The target is an ATP synthase F1 delta/epsilon subunit N-terminal domain-containing protein from Candidatus Beckwithbacteria. The site is mostly beta strand, and the binder is a 117-residue nanobody. Every structure and outcome here is computed, and none comes from an experiment.

Target sequence: MAEDKSKLHLIIVDPDKIIYEGDALRVFAPGKIAELALLPQHTPLYSELTAGTIKVEEVSGGNQEFKIDGGVAKIQNNELHILIGF

Starting nanobody: QVQLAESGGGLVQPGGSLRLSCSASGGISGITQMGWYRQAPGKQRELVASILMSRRKWTNYADSVKGRFTISRDNVEKRVYLEMNNLKPEDTAVYYCNAKRRRRDYWGQGTQVTVSS

This is the structural model for those sequences.
Amino acid sequence: MAEDKSKLHLIIVDPDKIIYEGDALRVFAPGKIAELALLPQHTPLYSELTAGTIKVEEVSGGNQEFKIDGGVAKIQNNELHILIGF
Amino acid sequence: QVQLAESGGGLVQPGGSLRLSCSASGGISGITQMGWYRQAPGKQRELVASILMSRRKWTNYADSVKGRFTISRDNVEKRVYLEMNNLKPEDTAVYYCNAKRRRRDYWGQGTQVTVSS
């Protein structure tokens, strides 16, 4: 089966475990200089995150928000991994 | 596979209250989030409320239900509840329980909530 390239797979983790896992149409994250807009087929990116809110437009039809104190985001090949709480 | 069983829907007058319940069974280890979505005729499915099933108790609500609906959980038994107060006709929809486990969403069969005089 071909992968669906119209969505991101989002994983938010802390050192202990997975906090959130789901498919998203678009994710906004609080980048160091400005808010990042992360979409499917985004070029590879590593970015430091500041305190702020991750906003998730879910494929399943929701809009979810996660308040964080900071973290690191990595996006590549439609996989978006956000590490927090370190 | 995760199986979800909803209950608590029904017909209610505007201003009334309902309480929805959802229980997860089957392979419930690894569920990270549970919640409620709804879909009215001719509209897209939307998140109503969600709650993390971890130490962190993050909740999310649709703007249209904030202050009226409350989600709660039993993390050990993987159950969630939705207290719906001050119901309005626009809350009329099929309400679906959702669980997120690994890379999958699981859905209940849905329970109808109808708010009408």

Numbering runs sequentially along each chain, with no antibody scheme. At the start, the nanobody's framework lies against the target stretch from Glu58 to Glu65. CDR1 reaches target Tyr20 and Gln64, CDR2 covers target Ile19, and CDR3 forms salt bridges with target Glu58 and Glu79. All swaps are in the nanobody, each made on and compared with the best version so far, the working design.

## Design 1: L52H, W58Y, R102G

The way I see it, L52H with W58Y and R102G is a predicted gain for binding. In CDR2, His52 keeps leucine's packing against target Ile19 and adds hydrogen bonds to the backbone of Ile18 and Ile19. Tyr58 covers target Ile19 and Phe66 as tryptophan did, while CDR3 position 102 only grazes the target either way. Nearby, binder Thr32 settles against target Ile18, and Arg55 takes over Arg56's salt bridge to target Asp14. The backbone bonds plausibly help, though no swap is isolated. All three carry forward.

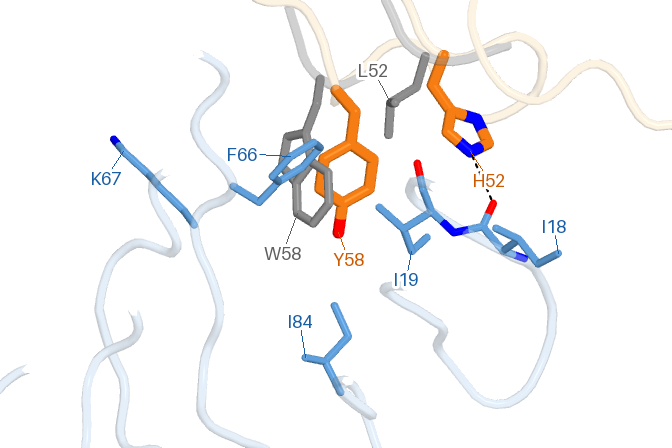
W58Y and L52H beside target Ile18, Ile19 and Phe66, with old side chains gray, new ones orange and target residues blue. In every panel, a dashed line is a polar contact in that particular model; the text counts only contacts that most of the models share.

## Design 2: Q33K, S54G, Y58F

If Q33K, S54G and Y58F go in, the predicted verdict is severely impaired binding. In the working design, CDR1's Gln33 rests on target Tyr20 and hydrogen-bonds to target Gln64, Ser54 touches target Lys17, and Tyr58 covers target Ile19 and Phe66. The variant cannot be placed reliably, so its contacts are unknown. Lysine may be a poor substitute for the neutral amide, and glycine may loosen CDR2.

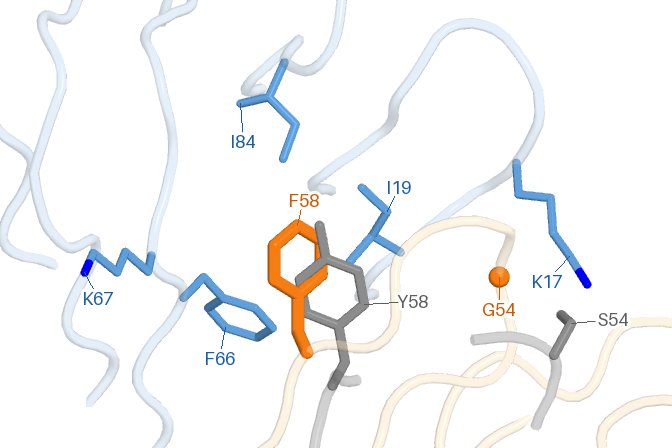
Y58F and S54G near target Lys17, Ile19 and Phe66.

## Design 3: Q33T, R103H

With Q33T and R103H, predicted binding deteriorates sharply against the working design. CDR3's Arg103 had lain against target His9 and paired with target Glu79. Histidine is shorter and mostly neutral, and threonine may not reach target Gln64, but without a trustworthy pose I cannot assign the loss to either.

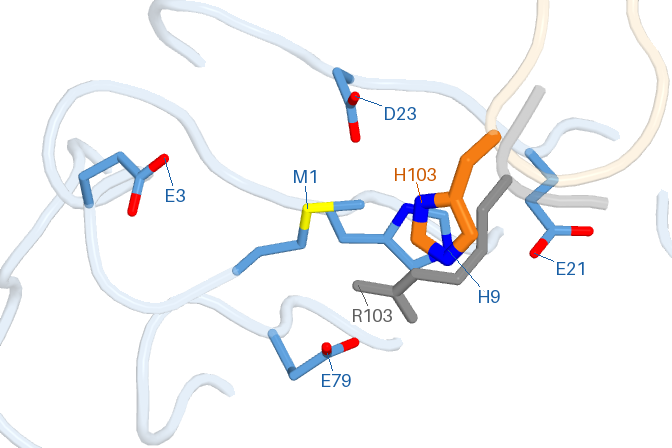
R103H with target His9, Glu21 and Glu79.

## Design 4: Q33V, G102R

The computed effect of Q33V with G102R is strongly unfavorable for binding. No dependable complex emerges. Arg102 merely restores a peripheral starting residue, so I suspect Val33, whose side chain cannot make glutamine's hydrogen bond to target Gln64.

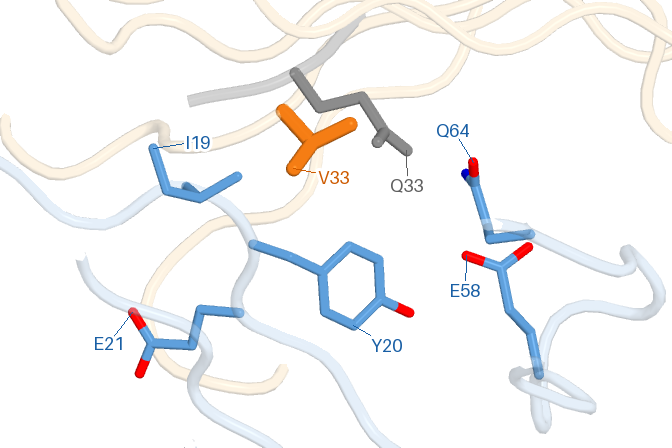
Q33V near target Tyr20, Glu58 and Gln64.

## Design 5: Q33T, S54D

I read Q33T with S54D as a large loss for predicted binding. An aspartate at binder position 54 looks reasonable, since the serine touches target Lys17, yet the nanobody's placement becomes uncertain. Shortening Gln33 may cost more than any charge pairing returns.

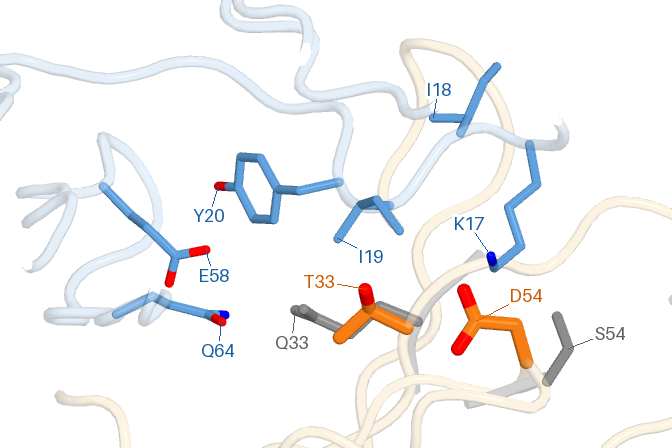
Q33T and S54D with target Lys17, Tyr20 and Gln64.

## Design 6: S29D, R103H

Introduce S29D and R103H, and binding is expected to suffer badly. CDR1's Ser29 has no lasting target contact, whereas Arg103 has its bridge to target Glu79. Losing that bridge could matter, but so could an indirect effect of Asp29 on its loop, and the model is too uncertain to say.

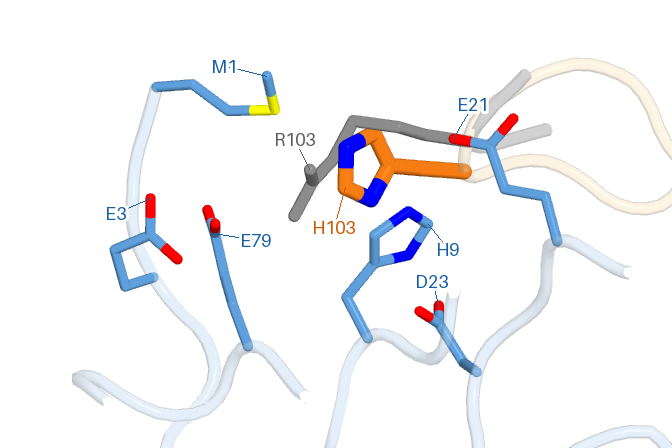
R103H amid target His9, Glu21, Asp23 and Glu79.

## Design 7: S29D, Q33T, H52F

Relative to the working design, modelled binding falls steeply with S29D, Q33T and H52F. No clear pose remains. Phenylalanine could still cover target Ile19, but it lacks the ring nitrogens that let His52 bond to the target backbone. The two CDR1 swaps may add to the damage.

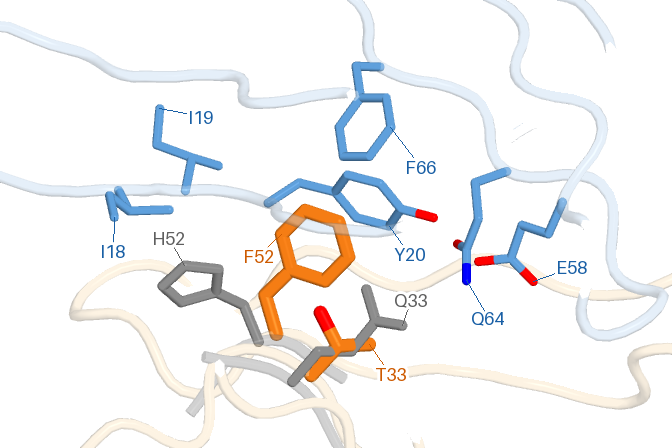
H52F and Q33T near target Ile18, Ile19 and Gln64.

## Design 8: Y58F, R103Y

For Y58F with R103Y, the predicted effect on binding is very unfavorable. Phe58 keeps the ring that lay on target Ile19 and Phe66 but drops the hydroxyl, while Tyr103 gives up the charge that paired with target Glu79. The latter is the bigger chemical change, though I have no reliable structure to implicate it.

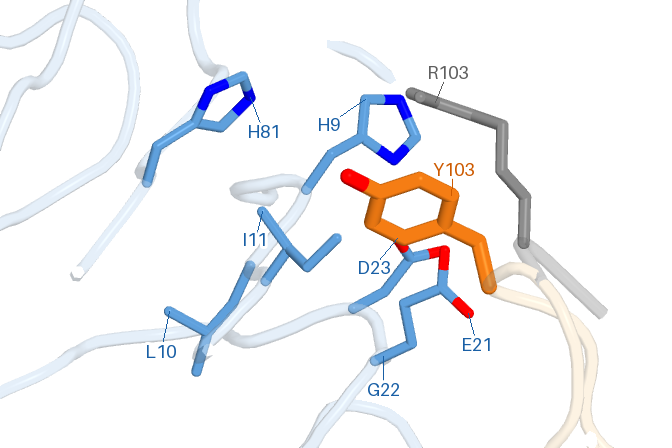
R103Y beside target His9, Glu21 and His81.

## Design 9: T32N, G102Q

To my eye, T32N with G102Q is a heavy predicted loss for binding. Thr32 had leaned on target Ile18, and Gly102 only brushed target His9 and Glu21. The new arrangement is unresolved. Asparagine may suit an isoleucine neighbor less well, or CDR3 may need glycine's flexibility.

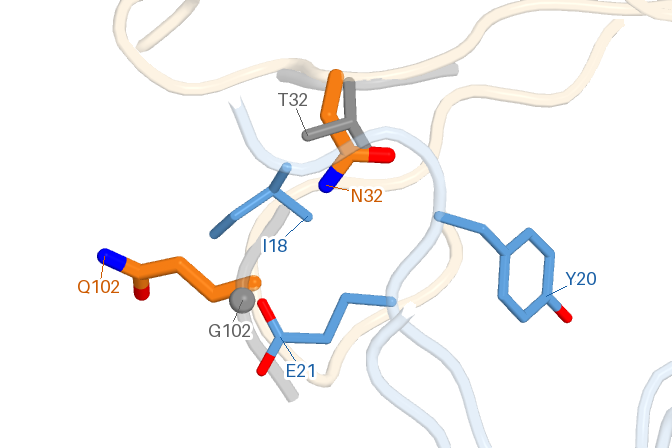
T32N and G102Q with target Ile18, Tyr20 and Glu21.

## Design 10: S50T, R103L

If S50T and R103L are introduced, the forecast is much weaker binding. The complex has no well-defined geometry. CDR2's Ser50 had hydrogen-bonded to target Gln64, and threonine's extra methyl might crowd that spot. Leu103, meanwhile, offers no polar group to the nearby target glutamates.

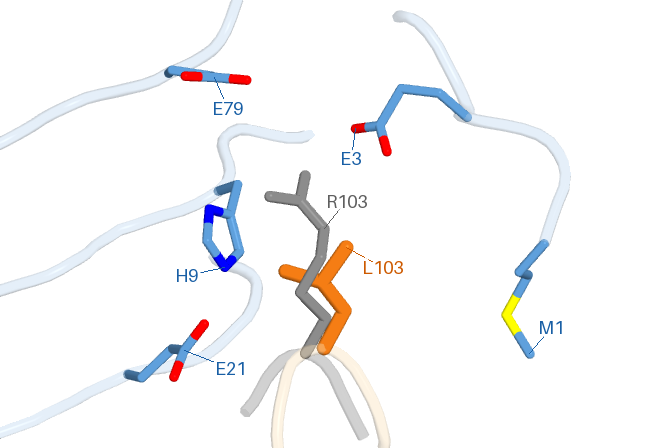
R103L near target His9, Glu21 and Glu79.

## Design 11: T32L, K100Y, R103N

With T32L, K100Y and R103N, computed binding drops far below that of the working design. CDR3's Lys100 had lain along target Tyr20 and formed a salt bridge with target Glu58. The swaps remove its charge and Arg103's while adding bulk beside target Ile18, any of which might explain why no convincing pose appears.

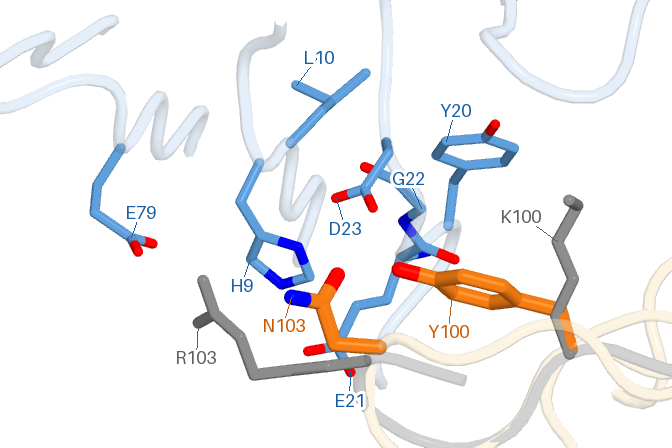
K100Y and R103N, laid onto the earlier design's pose, near target His9, Tyr20 and Glu79.

## Design 12: H52W, R103T

The modelled effect of H52W with R103T is highly unfavorable for binding. Tryptophan may be too bulky to reproduce His52's bonds to the target backbone, and threonine cannot form a salt bridge with target Glu79. The variant's own contacts cannot be read with confidence, and design 1 remains the working design.

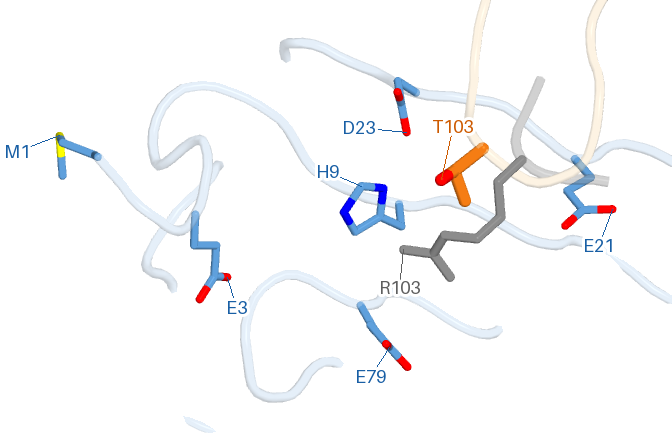
R103T with target His9, Glu21 and Glu79.

## Design 13: R55D, R103H

As I see it, R55D with R103H is a large predicted gain for binding. CDR2's Arg55 had paired with target Asp14 and Asp16 and touched Ile19; Asp55 instead lies against target Lys17 and forms a salt bridge with it. His103 trades arginine's contacts with target His9 and Glu79 for packing against target Glu21. Binder Gln33 also comes off target Tyr20.

R103H appeared in designs 3 and 6 too, so it is no guarantee of improvement. I infer that the charge reversal matters, perhaps together with the histidine, but neither is tested alone. Both join the working design.

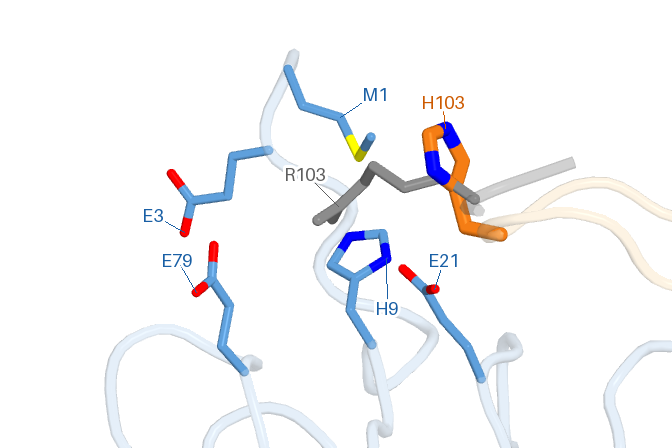
R103H alongside target His9, Glu21 and Glu79.

## Design 14: Q33H, K100Y

Put in Q33H and K100Y, and the computed verdict is a major impairment of binding. Rings replace the flexible side chains that reached target Gln64 and Glu58. Tyr100 might still touch target Tyr20, but it cannot keep the salt bridge, and no credible pose shows any compensation.

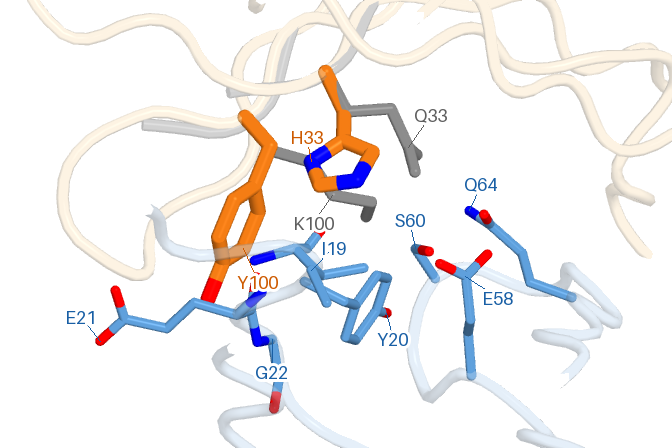
K100Y and Q33H, overlaid on the earlier design's pose, with target Tyr20, Glu58 and Gln64.

## Design 15: D55R, K100T, G102V

Against the working design, predicted binding worsens greatly with D55R, K100T and G102V. The binder loses the charges that paired with target Lys17 and Glu58, and valine may stiffen CDR3 where glycine skimmed target Glu21. With the placement in doubt, these remain likely causes only.

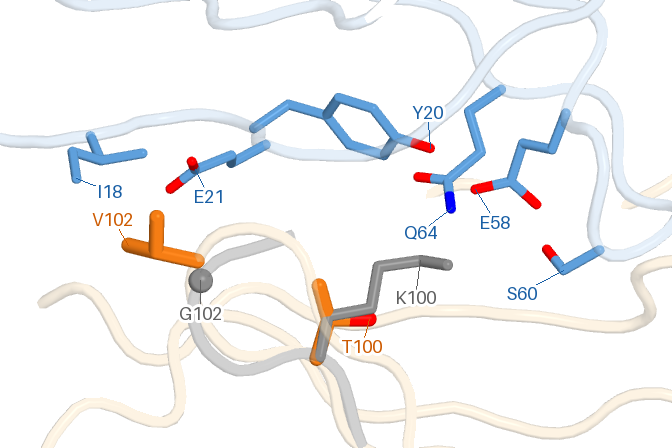
K100T and G102V, set on the earlier design's pose, near target Tyr20, Glu21 and Glu58.

## Design 16: H52Y, K100V

H52Y with K100V has a strongly unfavorable effect on predicted binding. The nanobody finds no definite position. Tyrosine probably cannot bond to the backbone of target Ile18 from where histidine does, and Val100 has neither the reach nor the charge for target Glu58.

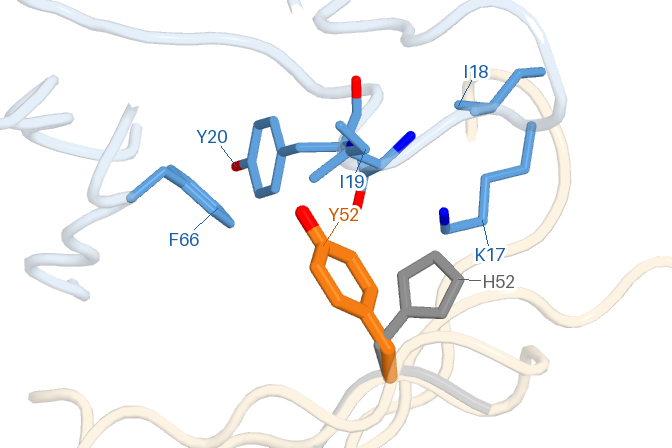
H52Y, superposed on the earlier design's pose, beside target Ile18, Ile19 and Phe66.

## Design 17: T32N, H52L, H103R

I take T32N, H52L and H103R together as a large predicted loss for binding. Here the new contacts are readable. Asn32 leaves target Ile18 and only grazes Tyr20 and Glu21. Leu52 still covers target Ile19 but loses the backbone hydrogen bond, and binder Arg56 now sits near the like charge of target Lys17. Arg103 leaves target Glu21 and regains His9 and Glu79, which apparently cannot offset the poorer fit along the strand. None of these swaps is kept.

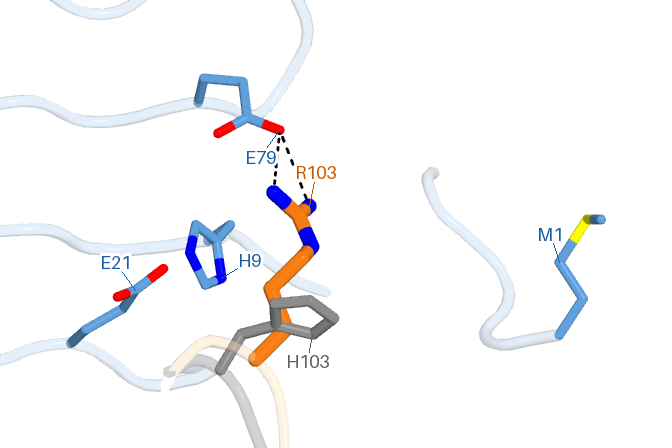
H103R with target His9, Glu21 and Glu79.

## The resulting nanobody

The best overall is design 13, which carries L52H, R55D, W58Y, R102G and R103H. It has a confidently modelled interface and is predicted to bind far better than the start.

Final sequence: QVQLAESGGGLVQPGGSLRLSCSASGGISGITQMGWYRQAPGKQRELVASIHMSDRKYTNYADSVKGRFTISRDNVEKRVYLEMNNLKPEDTAVYYCNAKRGHRDYWGQGTQVTVSS

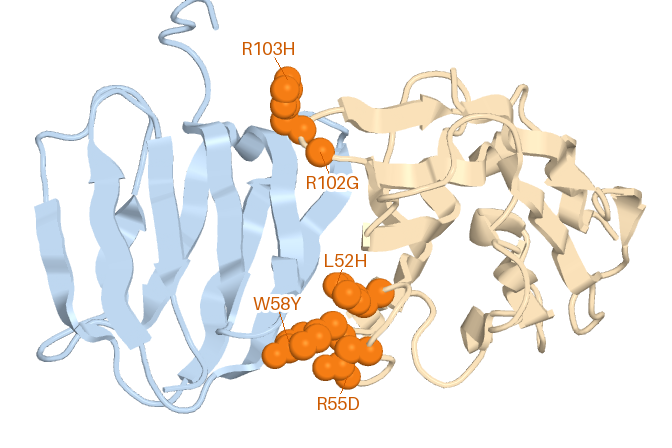
The whole final complex, with the target pale blue, the binder pale orange and side chains that differ from the start as orange spheres.

## What this target wants

The predictions favor a binder that follows the target strand from Lys17 to Glu21 closely. That means an acidic residue at binder position 55 for target Lys17, threonine at 32 against target Ile18, and histidine at 52 to combine backbone hydrogen bonding with packing against target Ile19, which aromatic Tyr58 also covers. In CDR3, they favor a long, positive Lys100 for target Tyr20 and Glu58, a small Gly102 and, in company with Asp55, His103 against target Glu21.

On the other part of the site, the favored design surrounds target Gln64 with neutral hydrogen-bonding side chains: binder Gln33, Ser50 and Asn60. Framework Tyr37, Arg45, Leu47 and Trp107 hold the stretch around target Ser60, though no framework position is varied.

The predictions argue against replacing binder Gln33, removing the charge of Lys100, or exchanging His52 for leucine or a larger ring. Every design combines swaps, so these preferences are inferred from recurring patterns and are not established residue by residue.